Substitutions in a minibinder against a bacterial NERD domain-containing protein

The target is a bacterial NERD domain-containing protein.

Target sequence: MDAFEHVVAGIHDRQGYWTAISHKVPLTAKDKAEIGRISSPRWEIDVIAYKPTENVVKAIECKSYLDSPGVARRGFEGGKNLKLFNEPVLRHVVLSRLLQSLKESGAILPNASVQLCLAAGRMVTKHRPWVEEHFAKSGWELITPEDIRQRIVAMADGGYENSIEAVTAKMLLRNQKVL

Starting binder sequence: HDDLDGSSLEEQVRVHAYHLLRHARSLGSAEAAVRIRRLVKDDPRAFLRLVRRALRENPGASNSSFARYFLPRILAQ

All structures here are computed, and every change in binding is a prediction rather than a measurement.

The first design carries P59E and is predicted to bind about as well as the starting sequence. In a binder loop, Pro59 shares a backbone hydrogen bond with the target's Gly16. Glu59 has no lasting contact with the target, and the binder shifts its position. That bond therefore appears dispensable, but glutamate offers no advantage, and the starting sequence remains the parent sequence.

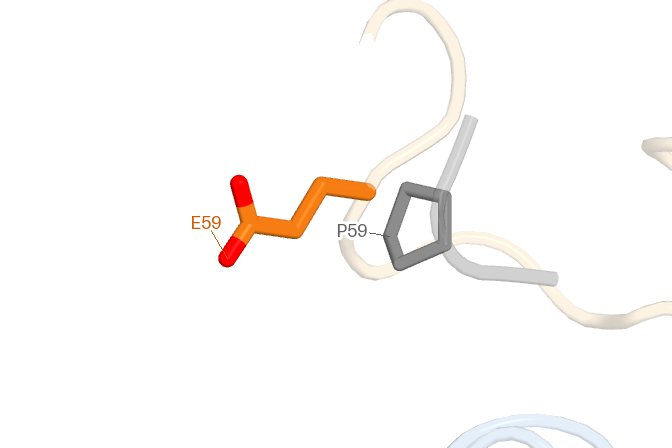
P59E with the old binder laid onto the new pose and no target residue near enough to draw; close-ups show the old side chain in gray, the new in orange and target residues in blue. These views use one predicted model apiece and draw its polar contacts as dashes; the text goes by what most predictions agree on, which may be fewer bonds.

H16W, in the binder's first helix, also leaves predicted binding essentially unchanged. His16 rests against the target's Pro52, and the larger tryptophan reaches both Pro52 and Trp18. Elsewhere, binder His19 gains contact with target Tyr50 and Ala107, and binder Asn63 forms a backbone hydrogen bond with target Asp13. The broader interface brings no clear benefit, so His16 stays.

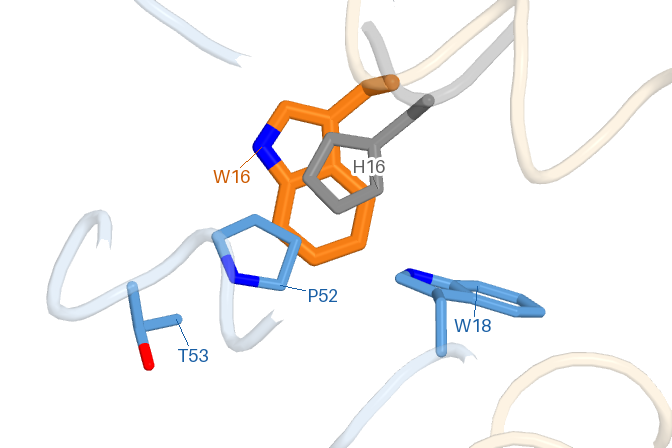
H16W beside target Trp18, Pro52 and Thr53.

L55R, in the third helix, is predicted to improve binding. Leucine and arginine alike only graze the target's Trp18, so the effect is probably indirect. Binder Asn63 gains hydrogen bonds to the backbone of target Asp13 and Gly16, and binder His19 settles against target Ala107, while binder His16 leaves target Pro52. The long, charged side chain may favor a slightly different seating, although H16W produces some of the same contacts without a gain. This design becomes the parent sequence.

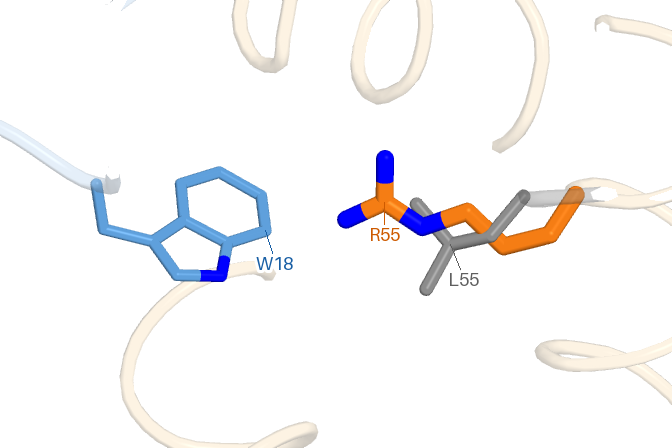
L55R near target Trp18, with the old binder laid onto the new pose.

With A61R, the binder is predicted to bind worse. In the current parent sequence, this loop alanine has no persistent contact with the target, and arginine finds none either. The contacts do not explain the loss, though a bulky, charged residue could disturb the loop leading into the fourth helix. Ala61 is retained.

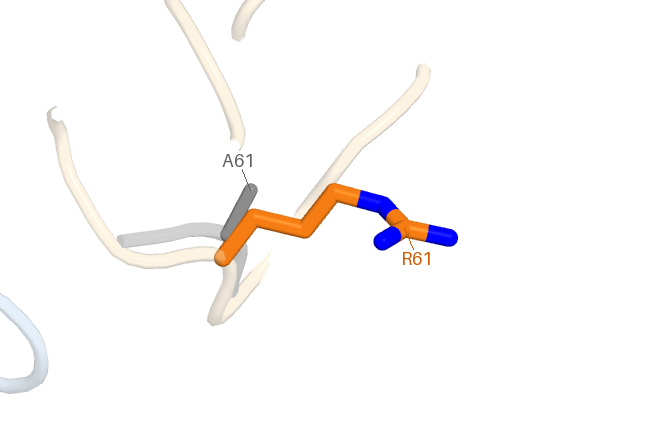
L55R's successor design at position 61, showing A61R with no target residue close enough to draw.

L20F is predicted to impair binding. Leu20, in the first helix, only brushes the target's Trp18, whereas phenylalanine packs against it. Aromatic rings often pair well, but this added contact does not pay off. Perhaps the rigid ring fits less comfortably among the neighboring binder side chains. The parent sequence keeps leucine.

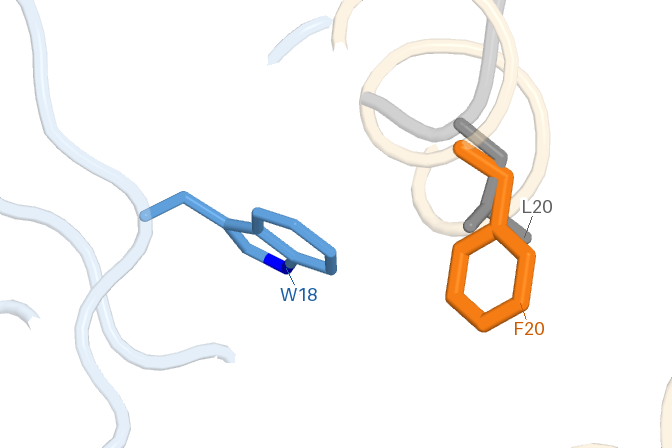
L20F next to target Trp18.

The next design, E11Y, shows no real change in predicted binding. Glu11 lies early in the first helix against the target's Pro110, and tyrosine makes the same contact, while binder Ser7 loses touch with target Leu109. Proline can be a good partner for an aromatic ring, yet here the ring does no better than the acidic side chain. The substitution is set aside.

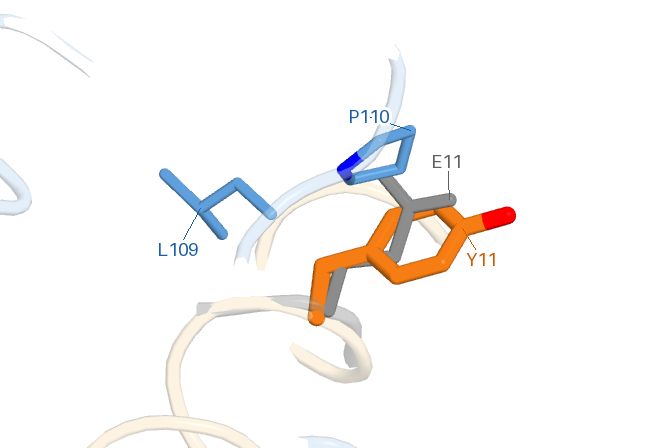
E11Y with target Leu109 and Pro110.

The design carrying Y18F is predicted to bind worse than the parent sequence. Binder Tyr18, in the first helix, lies across the target's Ser105, Gly106 and Ala107, where a helix gives way to a loop. Phenylalanine covers the same residues, and the missing hydroxyl has no evident hydrogen bond to the target. The visible loss is elsewhere, between binder Asn63 and target Tyr17, so the local contacts do not account for the result. Tyrosine stays.

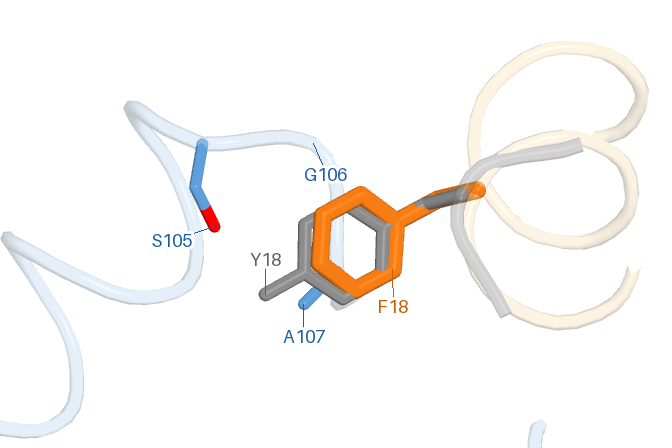
Y18F against target Ser105, Gly106 and Ala107.

N63L is predicted to impair binding severely. At the start of the fourth helix, Asn63 uses its side-chain amide to hydrogen bond with the backbone of target Gly16 and Tyr17, and it packs against both residues and Trp18. Leucine preserves the bonds from the binder's backbone to target Asp13 and still touches Trp18, but loses Gly16 and Tyr17 altogether. Binder His19 also stops packing against target Ala107. Leucine is close to asparagine in size, which suggests that the missing polar group is the problem. It is not adopted.

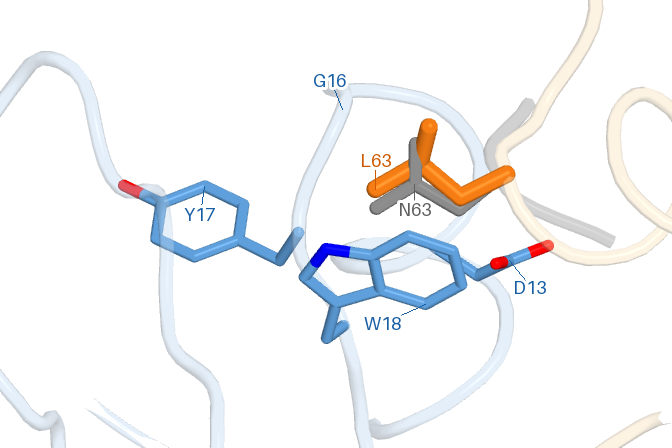
N63L among target Asp13, Gly16, Tyr17 and Trp18.

H19E also makes predicted binding much worse. From the middle of the first helix, His19 packs against the target's Trp18 and Ala107 and hydrogen bonds to the Ala107 backbone. With glutamate, the model no longer places the binder reliably, so no new contacts can be described. A carboxylate has no ring to set against tryptophan and cannot normally donate a hydrogen bond, and either shortcoming could matter. His19 is kept.

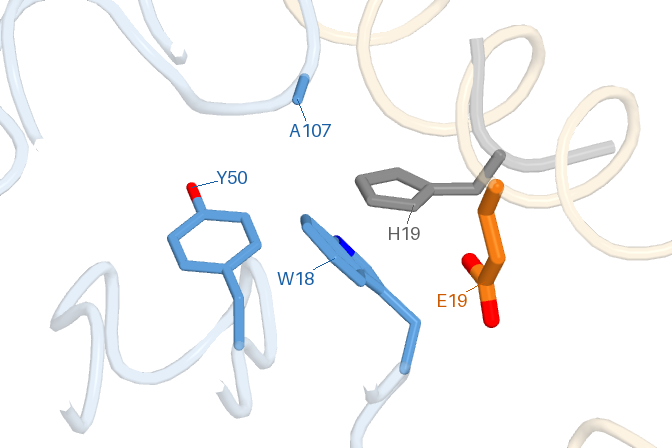
H19E with target Trp18, Tyr50 and Ala107.

Back at position 63, N63F is predicted to weaken binding. Phenylalanine keeps the backbone-to-backbone bond with target Asp13 and the contact with Trp18, but gives up asparagine's interactions with Gly16 and Tyr17. The surroundings rearrange: binder His16 regains target Pro52 and binder His19 hydrogen bonds to target Trp18, while binder His23 and Phe66 lose their contact with that tryptophan. The penalty is smaller than with leucine, but both results suggest that this site needs a polar side chain. The parent sequence is unchanged.

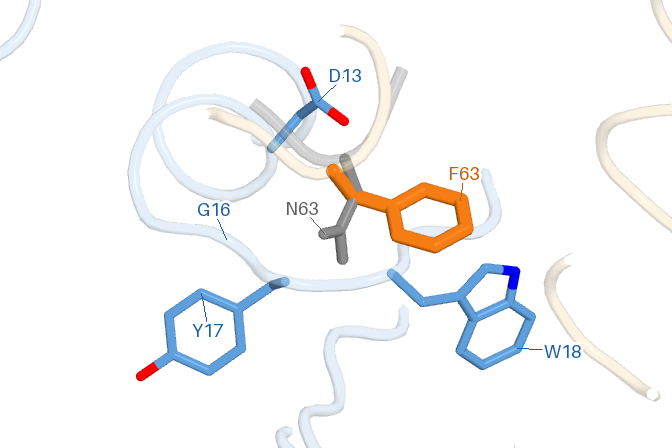
N63F among target Asp13, Gly16, Tyr17 and Trp18.

The H19V design is predicted to bind far worse. Valine is too short to reproduce histidine's likely reach between target Trp18 and Ala107, and its side chain cannot hydrogen bond to the Ala107 backbone. Again, the binder's placement becomes uncertain. Since both a charged and a hydrophobic replacement fare badly, histidine's combination of a flat ring and a hydrogen bond donor is probably what counts. It remains in place.

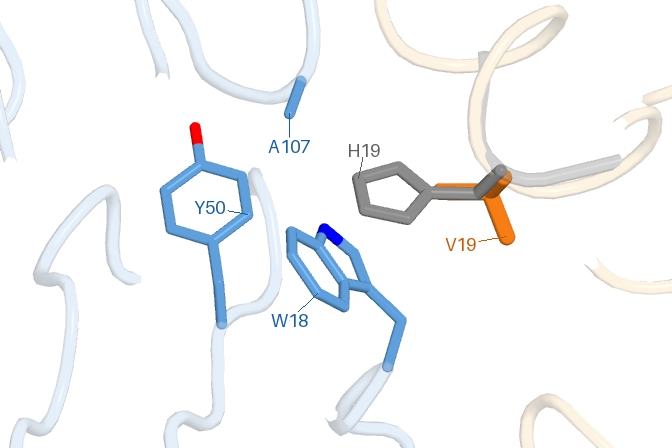
H19V with target Trp18, Tyr50 and Ala107.

N63Q is predicted to improve binding. Glutamine carries the same amide as asparagine on a side chain one carbon longer. It keeps the hydrogen bond to the backbone of target Gly16, the backbone-to-backbone bond with Asp13, and the packing against Gly16, Tyr17 and Trp18. It loses the bond to Tyr17 and the one from its own backbone to the Asp13 side chain, so the gain does not come from extra hydrogen bonds. The longer reach may let the amide meet Gly16 with less strain. Gln63 joins Arg55 in the parent sequence.

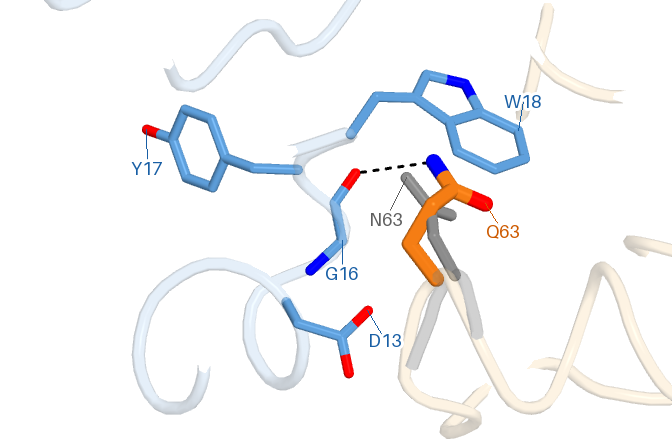
N63Q among target Asp13, Gly16, Tyr17 and Trp18.

For I36V, the prediction is a large loss of binding. Neither residue, in the binder's second helix, makes sustained contact with the target, so the interface offers no explanation. Valine is only one carbon smaller, but if Ile36 helps fill the binder's core, that loss could loosen the helices that present the binding surface. Isoleucine is retained.

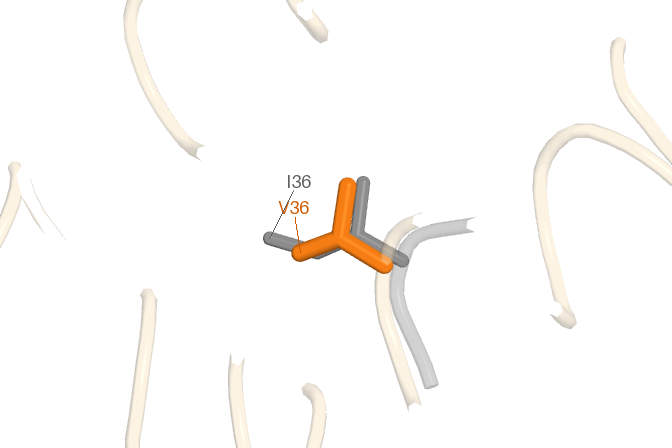
I36V, with no target residue close enough to draw.

E11D is predicted to neither improve nor impair binding appreciably. The shorter aspartate still touches the target's Pro110, and the backbone of binder Gln63 picks up a hydrogen bond to target Asp13. With glutamate, tyrosine and aspartate all performing similarly, position 11 seems tolerant of both size and charge. Glu11 stays.

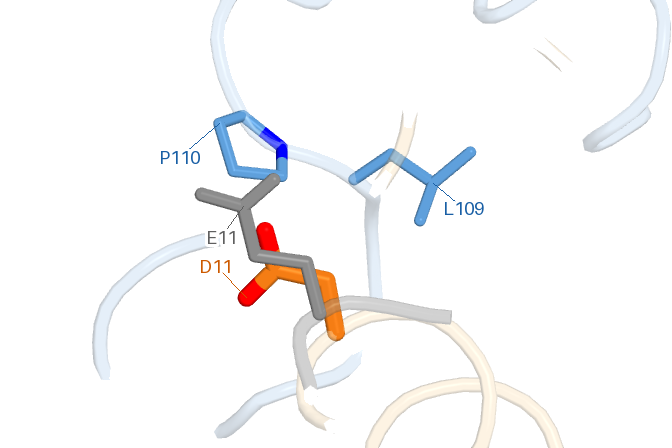
E11D with target Leu109 and Pro110.

With H23F, the design is predicted to bind better. His23 sits one helical turn beyond His19 and packs against the target's Trp18, as does phenylalanine, with no other change in contacts. Histidine makes no hydrogen bond to the target here, so a more hydrophobic ring plausibly covers the tryptophan better while sacrificing little. The contrast with L20F suggests that the ring's position around Trp18 matters. Phe23 is carried into the parent sequence.

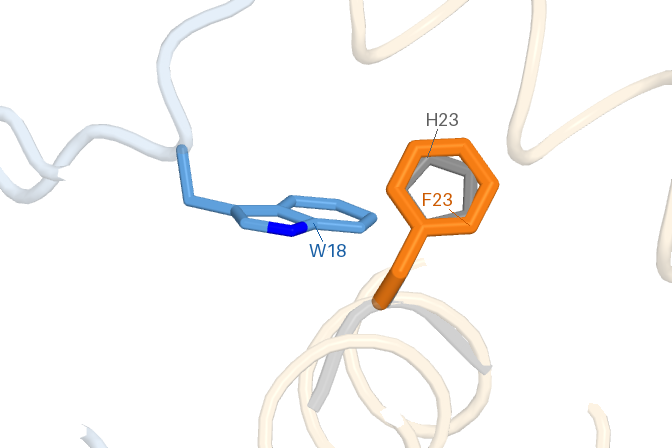
H23F against target Trp18.

Y18F, now made in a parent sequence containing Gln63 and Phe23, leaves predicted binding about the same. Both rings again lie on target Ser105, Gly106 and Ala107, and this time no contact is lost elsewhere. The earlier penalty may have depended on the surrounding sequence, and the hydroxyl does not look essential. Removing it helps in neither setting, so Tyr18 is kept.

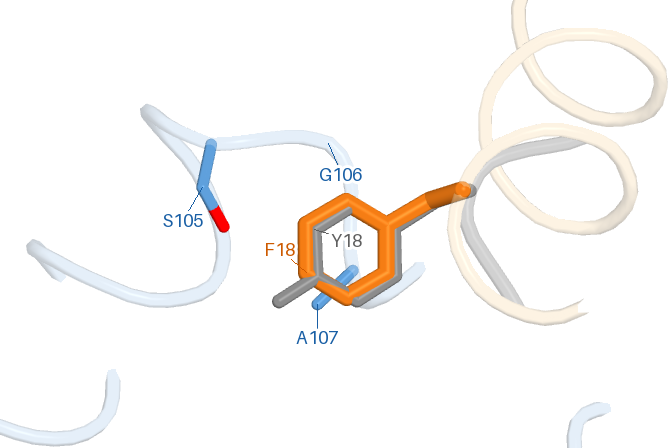
Y18F against target Ser105, Gly106 and Ala107.

S7Y, in the loop before the first helix, is predicted to improve binding. Serine touches only the target's Leu109, whereas tyrosine packs against Leu109 and Pro110 and hydrogen bonds to Asn55. Binder Leu4 also gains contact with target Thr53, although binder Val15 loses target Ala107. Tyrosine seems well matched to this site, with a ring for the nonpolar surface and a hydroxyl for the polar residue beside it. The design becomes the new parent sequence.

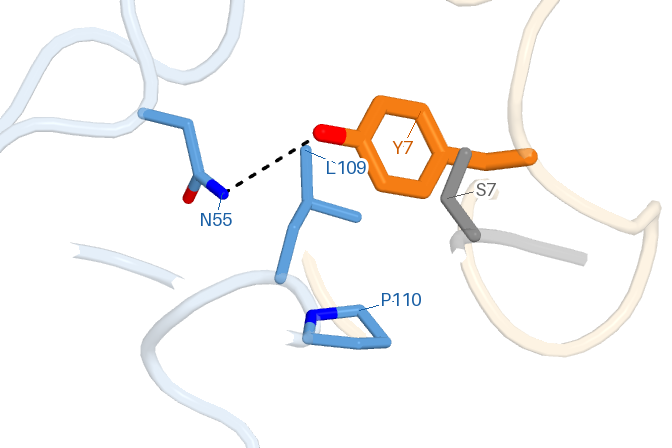
S7Y with target Asn55, Leu109 and Pro110.

H1Y makes little difference to predicted binding. His1, at the binder's amino terminus, has only a glancing contact with the target's Thr53, and tyrosine holds no stable contact at all. Binder Arg22 also stops packing against target Ala20. The chain end is probably too mobile to hold a ring against the target, and the substitution is not kept.

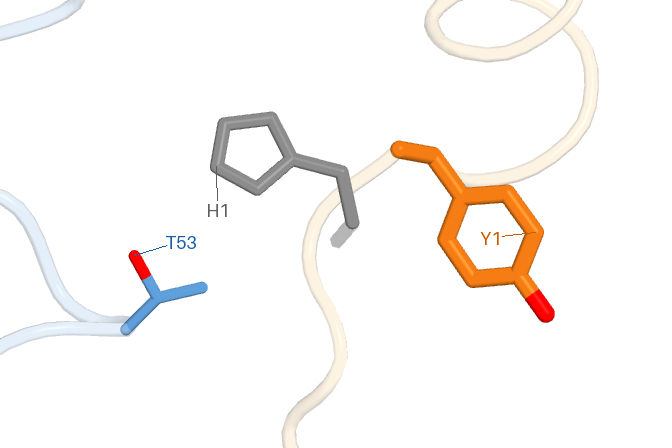
H1Y near target Thr53.

The best design overall combines S7Y, H23F, L55R and N63Q. It is predicted to bind far better than the starting sequence, and its interface is modelled with confidence.

Final binder sequence: HDDLDGYSLEEQVRVHAYHLLRFARSLGSAEAAVRIRRLVKDDPRAFLRLVRRARRENPGASQSSFARYFLPRILAQ

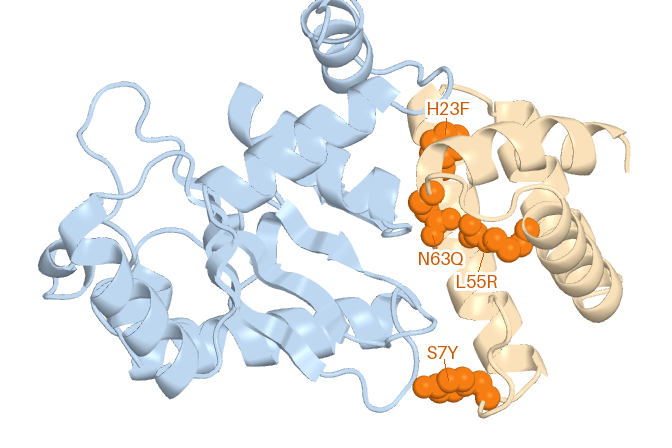
The whole final complex, with the target in pale blue, the binder in pale orange and the side chains that differ from the start as orange spheres.

The predictions favor a binder that surrounds the target's Trp18, as His19, Leu20, Phe23, Gln63, Phe66 and Ala67 do here. Position 19 is best left as histidine, which packs against that tryptophan and hydrogen bonds to the backbone of target Ala107. Position 23 favors a hydrophobic ring, while position 20 does better with leucine than phenylalanine. Position 63 calls for an amide that can reach the backbone of target Gly16, with glutamine preferred to asparagine.

Along the target's stretch from Ser105 to Pro110, the predictions favor tyrosine at binder position 7, where it also reaches target Asn55. They support keeping an aromatic ring at position 18, though only tyrosine and phenylalanine are compared. Added bulk at positions 1, 11 and 16 brings no clear gain, and arginine at 55 is favored despite having little direct contact. The changes to avoid are glutamate or valine at 19, nonpolar side chains at 63, arginine at 61 and the shortening of Ile36, which matters to predicted binding even without a steady contact with the target.